# Mutational analysis of a minibinder against ribosomal protein eL18

The target was large ribosomal subunit protein eL18 from Candidatus Lokiarchaeota.

Target sequence: MTHPTGPSNVYIRKLARTLWKTKRPIWRDVSKRLMAPQKNRVEVNLAKLERLTQQGETIVVPGKILANGTLEKSLTIACKAISKSAREKIAASKSKLITIEELLEKNPTGTGVRIII

Starting binder sequence: HEIDLSKENFSPEEQRELNARFLLYILEVSQELLKMARPAMRRILRRLMRRVRRLYRSGRATEEDVDRMMDELFDLADEVLEAQQ

Computed backbone of the complex, before any changes:
Amino acid sequence: MTHPTGPSNVYIRKLARTLWKTKRPIWRDVSKRLMAPQKNRVEVNLAKLERLTQQGETIVVPGKILANGTLEKSLTIACKAISKSAREKIAASKSKLITIEELLEKNPTGTGVRIII
Amino acid sequence: HEIDLSKENFSPEEQRELNARFLLYILEVSQELLKMARPAMRRILRRLMRRVRRLYRSGRATEEDVDRMMDELFDLADEVLEAQQ
Repeated sequence: MTHPTGPSNVYIRKLARTLWKTKRPIWRDVSKRLMAPQKNRVEVNLAKLERLTQQGETIVVPGKILANGTLEKSLTIACKAISKSAREKIAASKSKLITIEELLEKNPTGTGVRIII
Repeated sequence: HEIDLSKENFSPEEQRELNARFLLYILEVSQELLKMARPAMRRILRRLMRRVRRLYRSGRATEEDVDRMMDELFDLADEVLEAQQ
């Protein structure tokens, strides 16, 4: 099964539609990336998150977070998917991992949220 | 020119650029769906793609135009992808 996190997953399509219906460009871009073809799907290592972010930021990765590197910053992180090792590293860090649905609920307008890809 | 997607307000020029980007996205997803669709559904997808290309080339697609095309795409995606199960 190559698509528990891809568009063939009805849950992903429902999330993508929900994000689209917000009419907010940031959530529409997340929706777009959740529906992306396999070859264009996002994978981001912790090292990239550490390099590209500022302390205290809220970010969304519309793809999979991978475990390479370390994360010293205090971030709020939402993602589509995450490796077991990356989840464990974030749990031991100053950062908080939440779902994209939880972030959408807390910040429906998406103001101040950054997409990391 | 990079657009900050998280800001509260967008200029008309920025909104026009975003609409164009989303029309191209609809075409990309439609092309992937074509690979999996049965003949009847392929005809419907091609009709959607033609309308989307026309809107894109016009340079004048509104947010309402994009919303309509995307709603159709989501419905078609559900039908095509559920038929694969």

All structures and binding changes were computed rather than measured, and reflect a model's assessment of each variant's interface.

## Round 1: Asp67Asn

Asp67Asn, in the binder's third helix, was predicted to impair binding, so the starting design remained the baseline. Aspartate had formed salt bridges with target Lys23 and Arg28, whereas asparagine offered only a hydrogen bond to Arg28. As the side chains are similar in size, the lost negative charge was the likely cause.

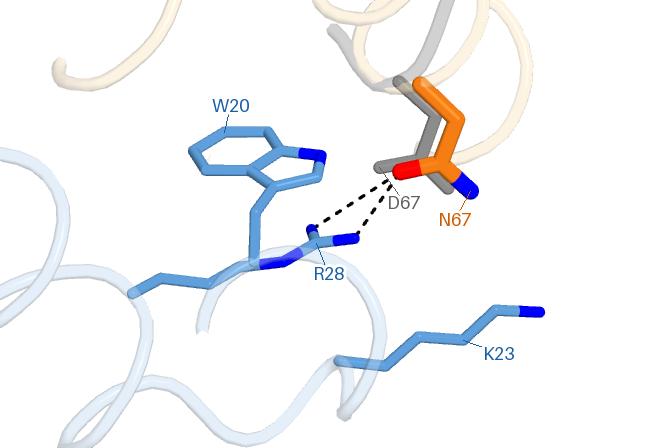
Asp67Asn, with the old side chain in gray, the new one in orange, and target Trp20, Lys23 and Arg28 in blue. Throughout, dashed lines are the polar contacts of just the one model drawn; the text follows the consensus of the predictions, so the two can differ.

## Round 2: Val29Ile/Glu32Asp/Leu76Phe

Val29Ile/Glu32Asp/Leu76Phe was predicted to improve binding and became the baseline. In the binder's first helix, Val29 had only grazed target Met35, while the larger isoleucine rested against both Met35 and Lys32. Binder Asp32 preserved the contact with target Pro37, and position 76, in the third helix, made no lasting contact before or after. Binder Ser6 also gained a backbone hydrogen bond to target Gly112. Fuller packing may have contributed, but no mutation was tested alone.

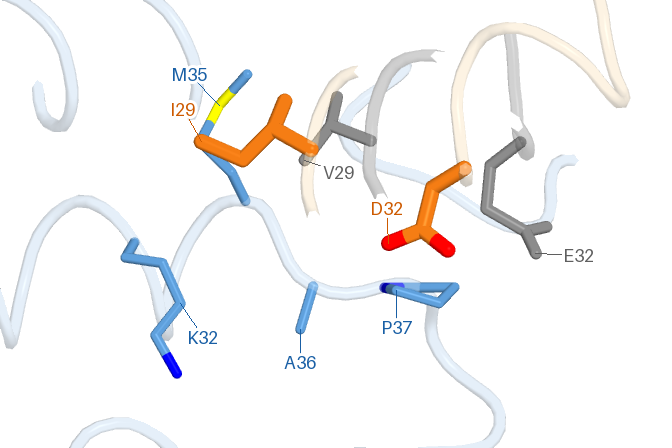
Val29Ile and Glu32Asp beside target Lys32, Met35, Ala36 and Pro37.

## Round 3: Phe10Met

The loop mutation Phe10Met was expected to hurt binding severely and was discarded. Methionine still touched target Pro25, but binder Phe22 lost its own contact with that proline, and binder Ser6 parted from target Gly112. A rigid aromatic ring may support this loop better than a flexible chain.

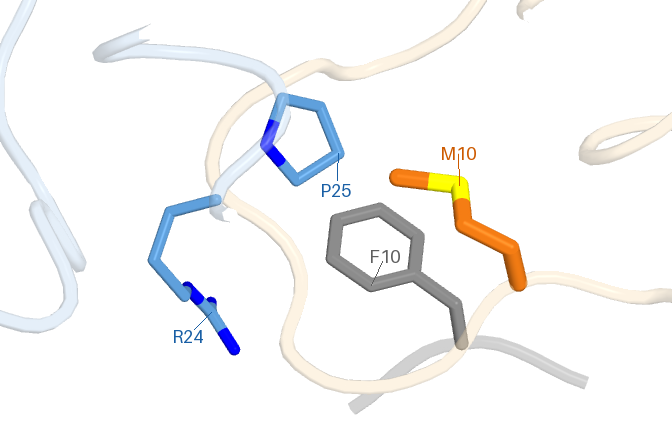
Phe10Met with target Arg24 and Pro25.

## Round 4: Tyr25Lys

In the first helix, Tyr25Lys was predicted to be highly damaging and was rejected. Tyrosine had lain against target Trp20, Asp29 and Lys32, hydrogen bonding to Asp29. Lysine retained only the Lys32 contact and brought two positive charges together, suggesting repulsion.

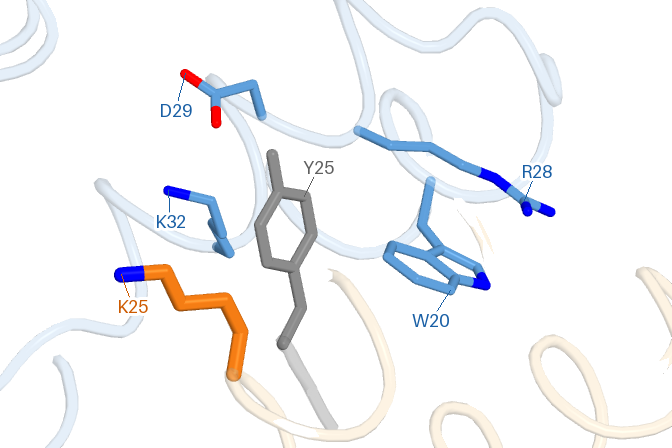
Tyr25Lys among target Trp20, Arg28, Asp29 and Lys32.

## Round 5: Phe22Leu

Phe22Leu, also in the first helix, was predicted to impair binding greatly and was dropped. Leucine kept the ring's contacts with target Trp20 and Arg28 but did not reach Pro25. Nearby, binder Tyr25 separated from target Asp29, and binder Ile26 from target Trp20. The broad phenyl ring probably filled this site in a way that a smaller, branched chain could not.

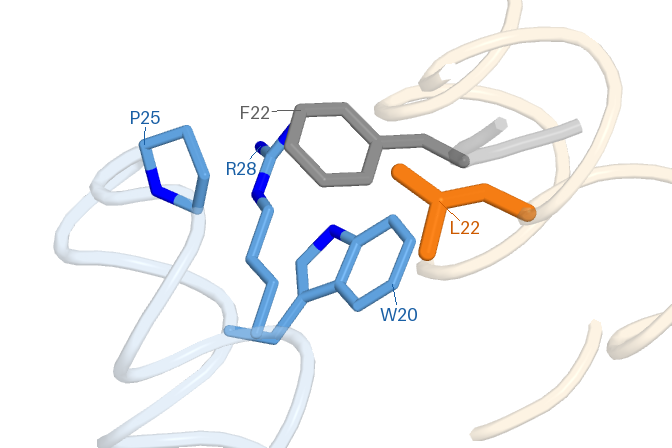
Phe22Leu with target Trp20, Pro25 and Arg28.

## Round 6: Glu8Tyr

Glu8Tyr was predicted to be tolerated, without a gain that would change the baseline. This loop residue hydrogen bonded to target Arg24 through its backbone, which may explain why its side chain was replaceable. Tyrosine added a contact with target Thr109 to no evident benefit.

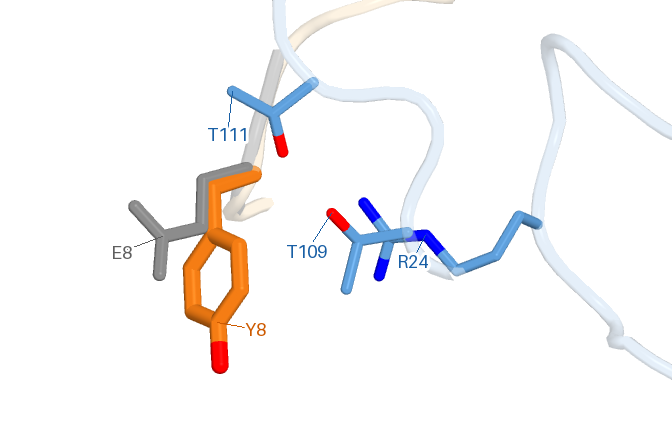
Glu8Tyr near target Arg24, Thr109 and Thr111.

## Round 7: Glu28Tyr/Phe74Tyr/Leu81Asp

Together, Glu28Tyr/Phe74Tyr/Leu81Asp were expected to hurt binding badly, and none was retained. Binder position 28 lost its salt bridge to target Lys32. In the third helix, the more polar Tyr74 touched target Arg13 but gave up Trp20 and Met35, while binder Asp81 formed a salt bridge with that arginine. The lost hydrophobic packing was a plausible cost, although the effects could not be separated.

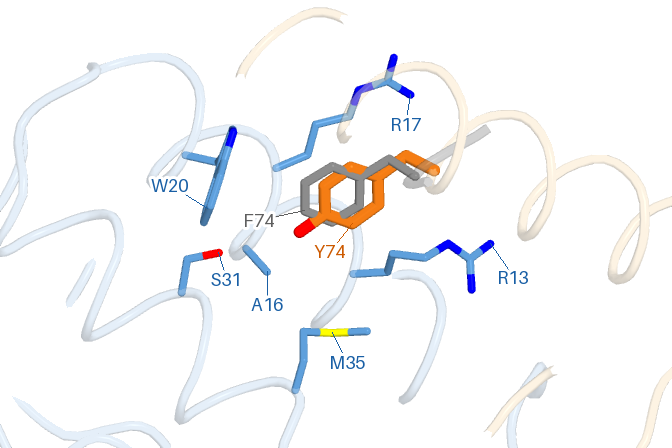
Phe74Tyr with target Arg13, Ala16, Arg17, Trp20, Ser31 and Met35.

## Round 8: Phe10Val

Phe10Val was predicted to be severely damaging and was set aside. Like methionine, valine stayed in contact with target Pro25, yet binder Phe22 again lost that proline and binder Ser6 its hydrogen bond to target Gly112. Hydrophobicity alone therefore seemed insufficient at position 10.

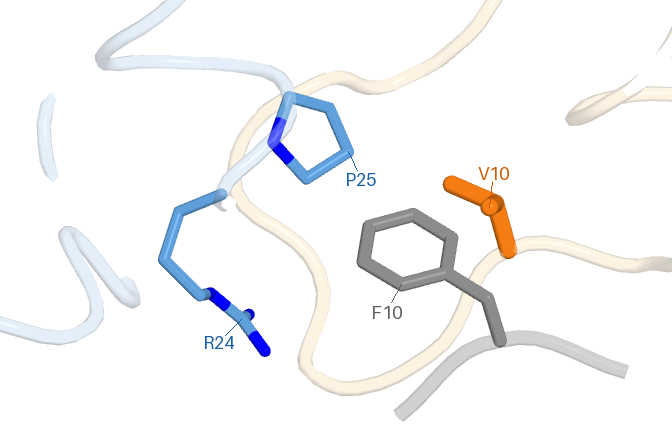
Phe10Val beside target Arg24 and Pro25.

## Round 9: Leu81Trp

Near the end of the third helix, Leu81Trp was expected neither to help nor to hurt, and the baseline stood. Leucine had touched only target Arg13, whereas tryptophan also reached Pro7 and Ser8 in a target loop. Wider coverage was apparently not enough in itself.

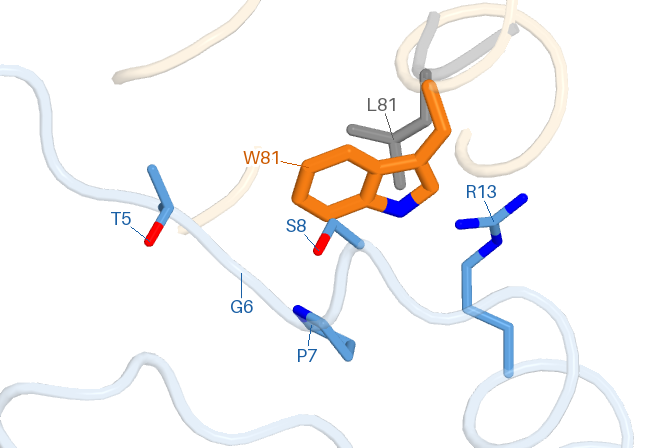
Leu81Trp with target Thr5, Gly6, Pro7, Ser8 and Arg13.

## Round 10: Leu81Tyr

Leu81Tyr was predicted to be advantageous and joined the round 2 mutations in the baseline. Tyrosine spanned target Pro7, Ser8 and Arg13, and binder Asp78 recovered a salt bridge to target Arg17 that had been lost in round 2. Tryptophan had reached the same residues, so the direct contacts did not explain the difference. A smaller ring with a hydroxyl may better suit this partly polar site.

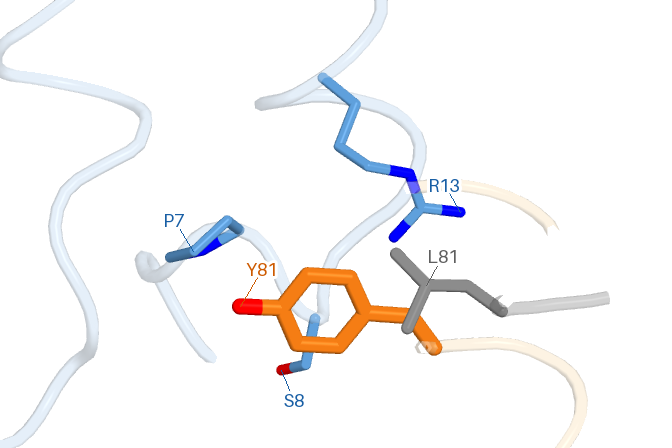
Leu81Tyr with target Pro7, Ser8 and Arg13.

## Round 11: Tyr25Ala

Tyr25Ala was predicted to be tolerated but was not adopted. Alanine touched only target Lys32, giving up Trp20 and the hydrogen bond to Asp29, while binder Phe22 picked up contacts with target Asp29 and Lys32. The tyrosine thus appeared dispensable, implying that the penalty in round 4 came from introducing lysine more than from removing the ring.

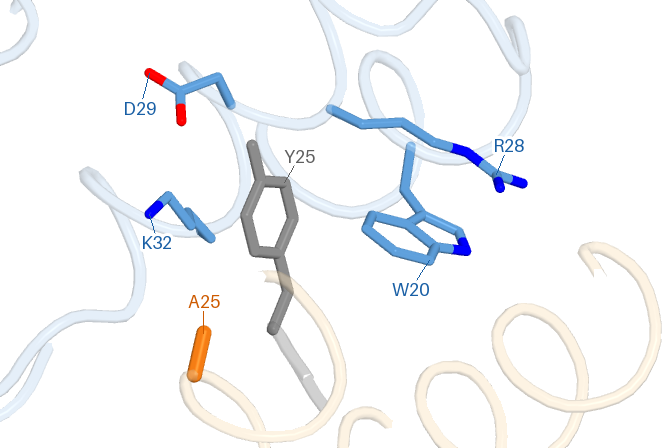
Tyr25Ala among target Trp20, Arg28, Asp29 and Lys32.

## Round 12: Glu63Gly

Predicted binding was essentially unchanged by Glu63Gly, and the baseline was kept. This third-helix glutamate had touched target Lys23 and formed a salt bridge with Arg28, while glycine made no persistent contact. Binder Asp67 also paired with that arginine, perhaps making the glutamate redundant.

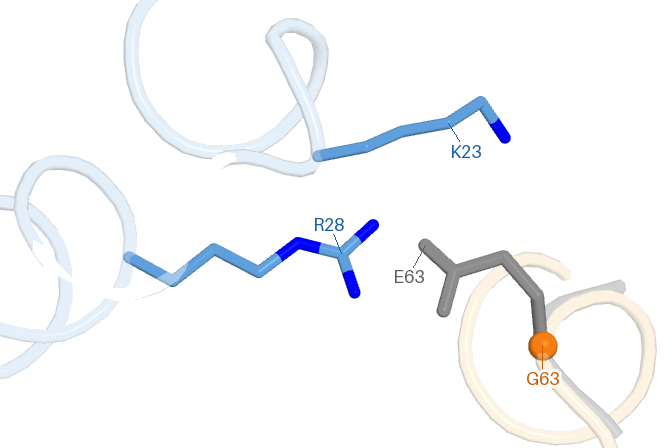
Glu63Gly near target Lys23 and Arg28.

## Round 13: Leu5Lys/Leu18Phe/Phe22Ile

Leu5Lys/Leu18Phe/Phe22Ile was predicted to impair binding sharply and was rejected. In the binder loop, Lys5 gained a salt bridge to target Asp29 but approached the like charge of target Arg33. In the first helix, Phe18 added a contact with target Arg28, while binder Ile22 exchanged target Pro25 and Arg28 for Lys32. The result was consistent with a need for Phe22, without isolating it.

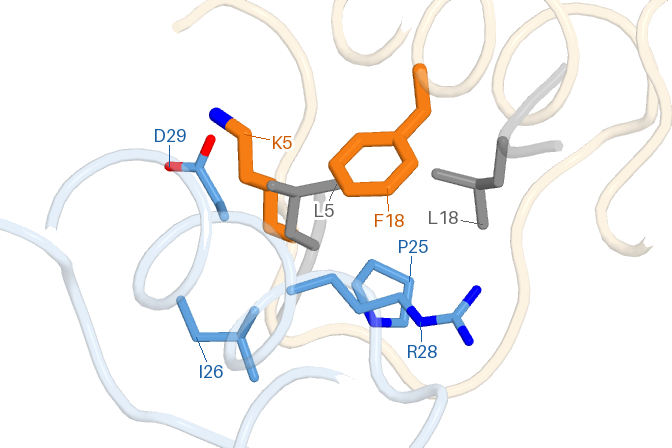
Leu5Lys and Leu18Phe with target Pro25, Ile26, Arg28 and Asp29.

## Round 14: Tyr25Arg

Tyr25Arg was expected to hurt binding and was not kept. Arginine lost the tyrosine's contacts with target Trp20 and Asp29 and sat close to target Lys32 and Arg33. Since alanine had been tolerated and both basic residues had not, charge repulsion was the simplest interpretation.

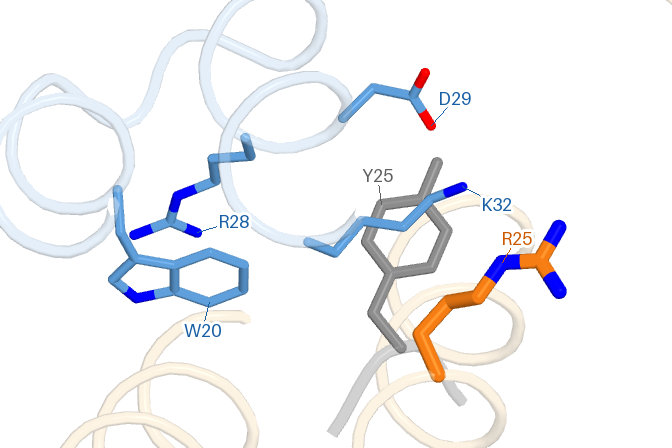
Tyr25Arg beside target Trp20, Arg28, Asp29 and Lys32.

## Round 15: Phe22Ala/Met70Leu/Tyr81Glu

The combination Phe22Ala/Met70Leu/Tyr81Glu was predicted to be very damaging and was discarded. The binder shifted on the target, with Ala22 retaining only target Trp20, which binder position 70 also continued to touch. Binder Glu81 formed a salt bridge with target Arg13 but lost Pro7 and Ser8. Removing aromatic rings at separate sites may have loosened the fit.

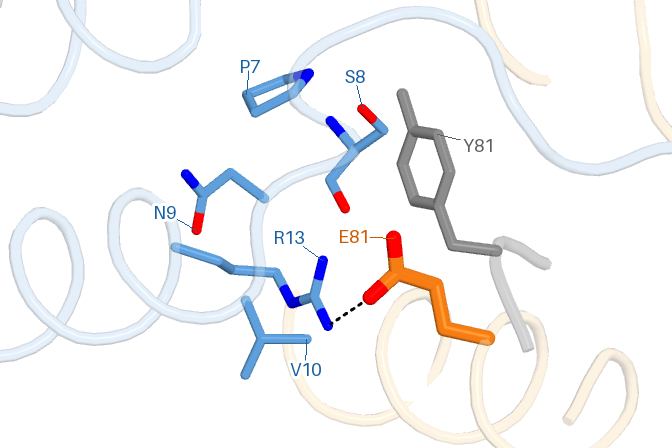
Tyr81Glu with target Pro7, Ser8, Asn9, Val10 and Arg13, the old binder superimposed on the new pose.

## Round 16: Phe10Tyr/Phe22Leu/Asp75Glu

Phe10Tyr/Phe22Leu/Asp75Glu was predicted to impair binding, leaving the baseline in place. Binder Tyr10 still met target Pro25, and binder Glu75 preserved the salt bridge to target Arg17. Leucine at position 22 again missed target Pro25, though it reached Lys32. Round 5 made it the likeliest cause, but the contacts did not explain the milder penalty here.

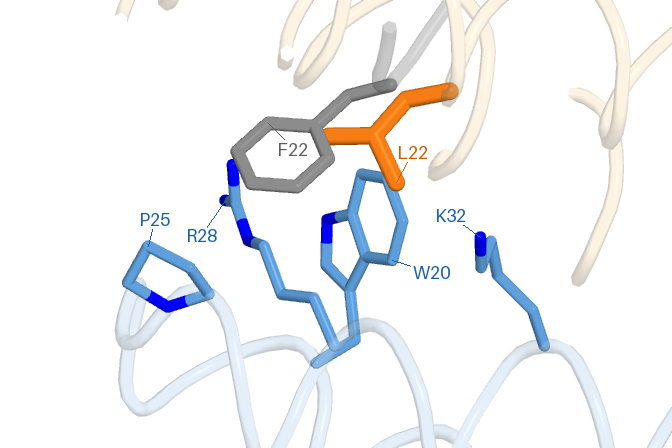
Phe22Leu among target Trp20, Pro25, Arg28 and Lys32.

## Round 17: Lys7Gln/Asp32Met/Tyr81Ile

Lys7Gln/Asp32Met/Tyr81Ile was expected to hurt binding and was dropped. Binder Gln7 kept the backbone hydrogen bond to target Arg24, and binder Met32 reached target Pro7 as well as Pro37. Isoleucine at position 81 lost target Pro7, and binder Glu63 disengaged from target Lys23 and Arg28. Given round 12, the latter loss seemed an unlikely explanation alone, and no single mutation could be blamed.

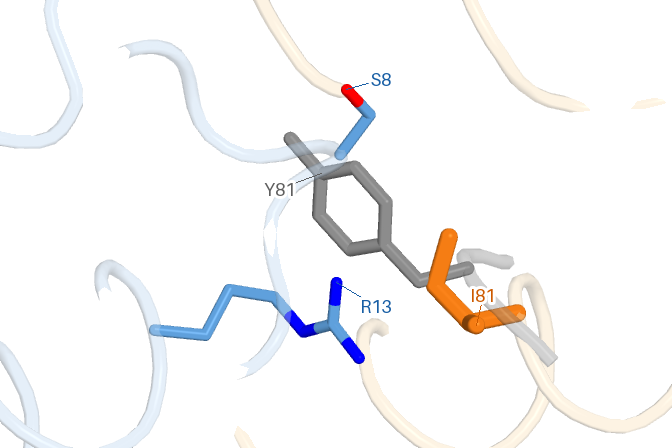
Tyr81Ile with target Ser8 and Arg13, the old binder overlaid on the new pose.

## Round 18: Phe22Val/Met70Phe/Tyr81Trp

Phe22Val/Met70Phe/Tyr81Trp was predicted to be strongly damaging and was rejected. Binder Val22 and Phe70 both touched target Trp20, but valine fell short of target Pro25 and Arg28. Binder Trp81 lacked the tyrosine's contact with target Ser8. The missing ring at position 22 probably contributed, although its share was unresolved.

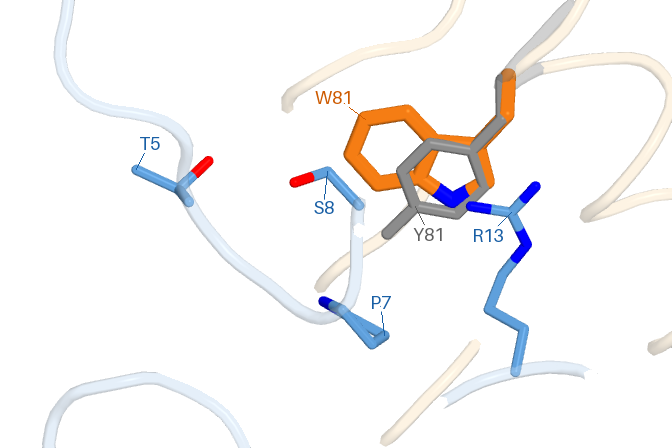
Tyr81Trp with target Thr5, Pro7, Ser8 and Arg13, the old binder aligned to the new pose.

## The resulting design and the target's preferences

The best design was the round 10 baseline, carrying Val29Ile/Glu32Asp/Leu76Phe/Leu81Tyr. These mutations were predicted to improve binding greatly over the start, and the interface was modelled with confidence.

Final binder sequence: HEIDLSKENFSPEEQRELNARFLLYILEISQDLLKMARPAMRRILRRLMRRVRRLYRSGRATEEDVDRMMDELFDFADEVYEAQQ

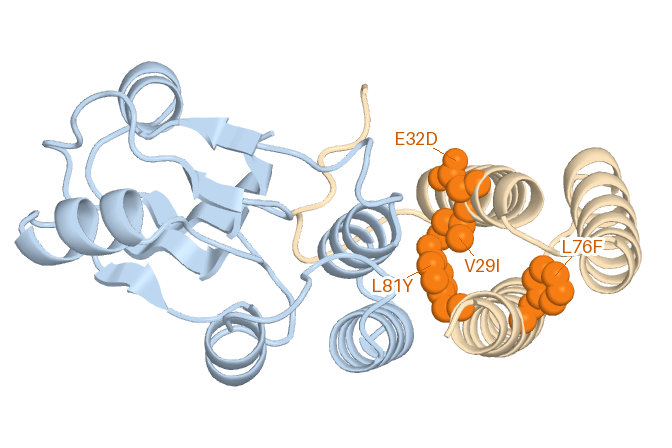
The final complex, with the target in pale blue, the binder in pale orange and the side chains that differ from the start as orange spheres.

The predictions favored a hydrophobic center, with binder Phe22, Val66, Met70 and Phe74 around target Trp20, and binder Leu5, Phe10, Leu18 and Phe22 around target Pro25. The evidence was clearest for phenylalanine at positions 10 and 22, where every aliphatic replacement tested alone was strongly disfavored. Tyrosine was preferred at position 81, while Ile29, Asp32 and Phe76 were supported only as a group. Binder residues 5 to 8 supplied backbone hydrogen bonds.

Around this center, the predictions favored acidic residues facing the target's basic side chains. Binder Asp67 appeared to need its charge opposite target Arg28. Binder Asp71, Asp75 and Asp78 formed salt bridges across target Arg13, Arg17 and Lys21, though none was tested alone. Binder positions 8, 25 and 63 allowed some change. The main changes to avoid were removing the ring at position 10 or 22, neutralizing position 67, and placing a positive charge at position 25, beside target Lys32.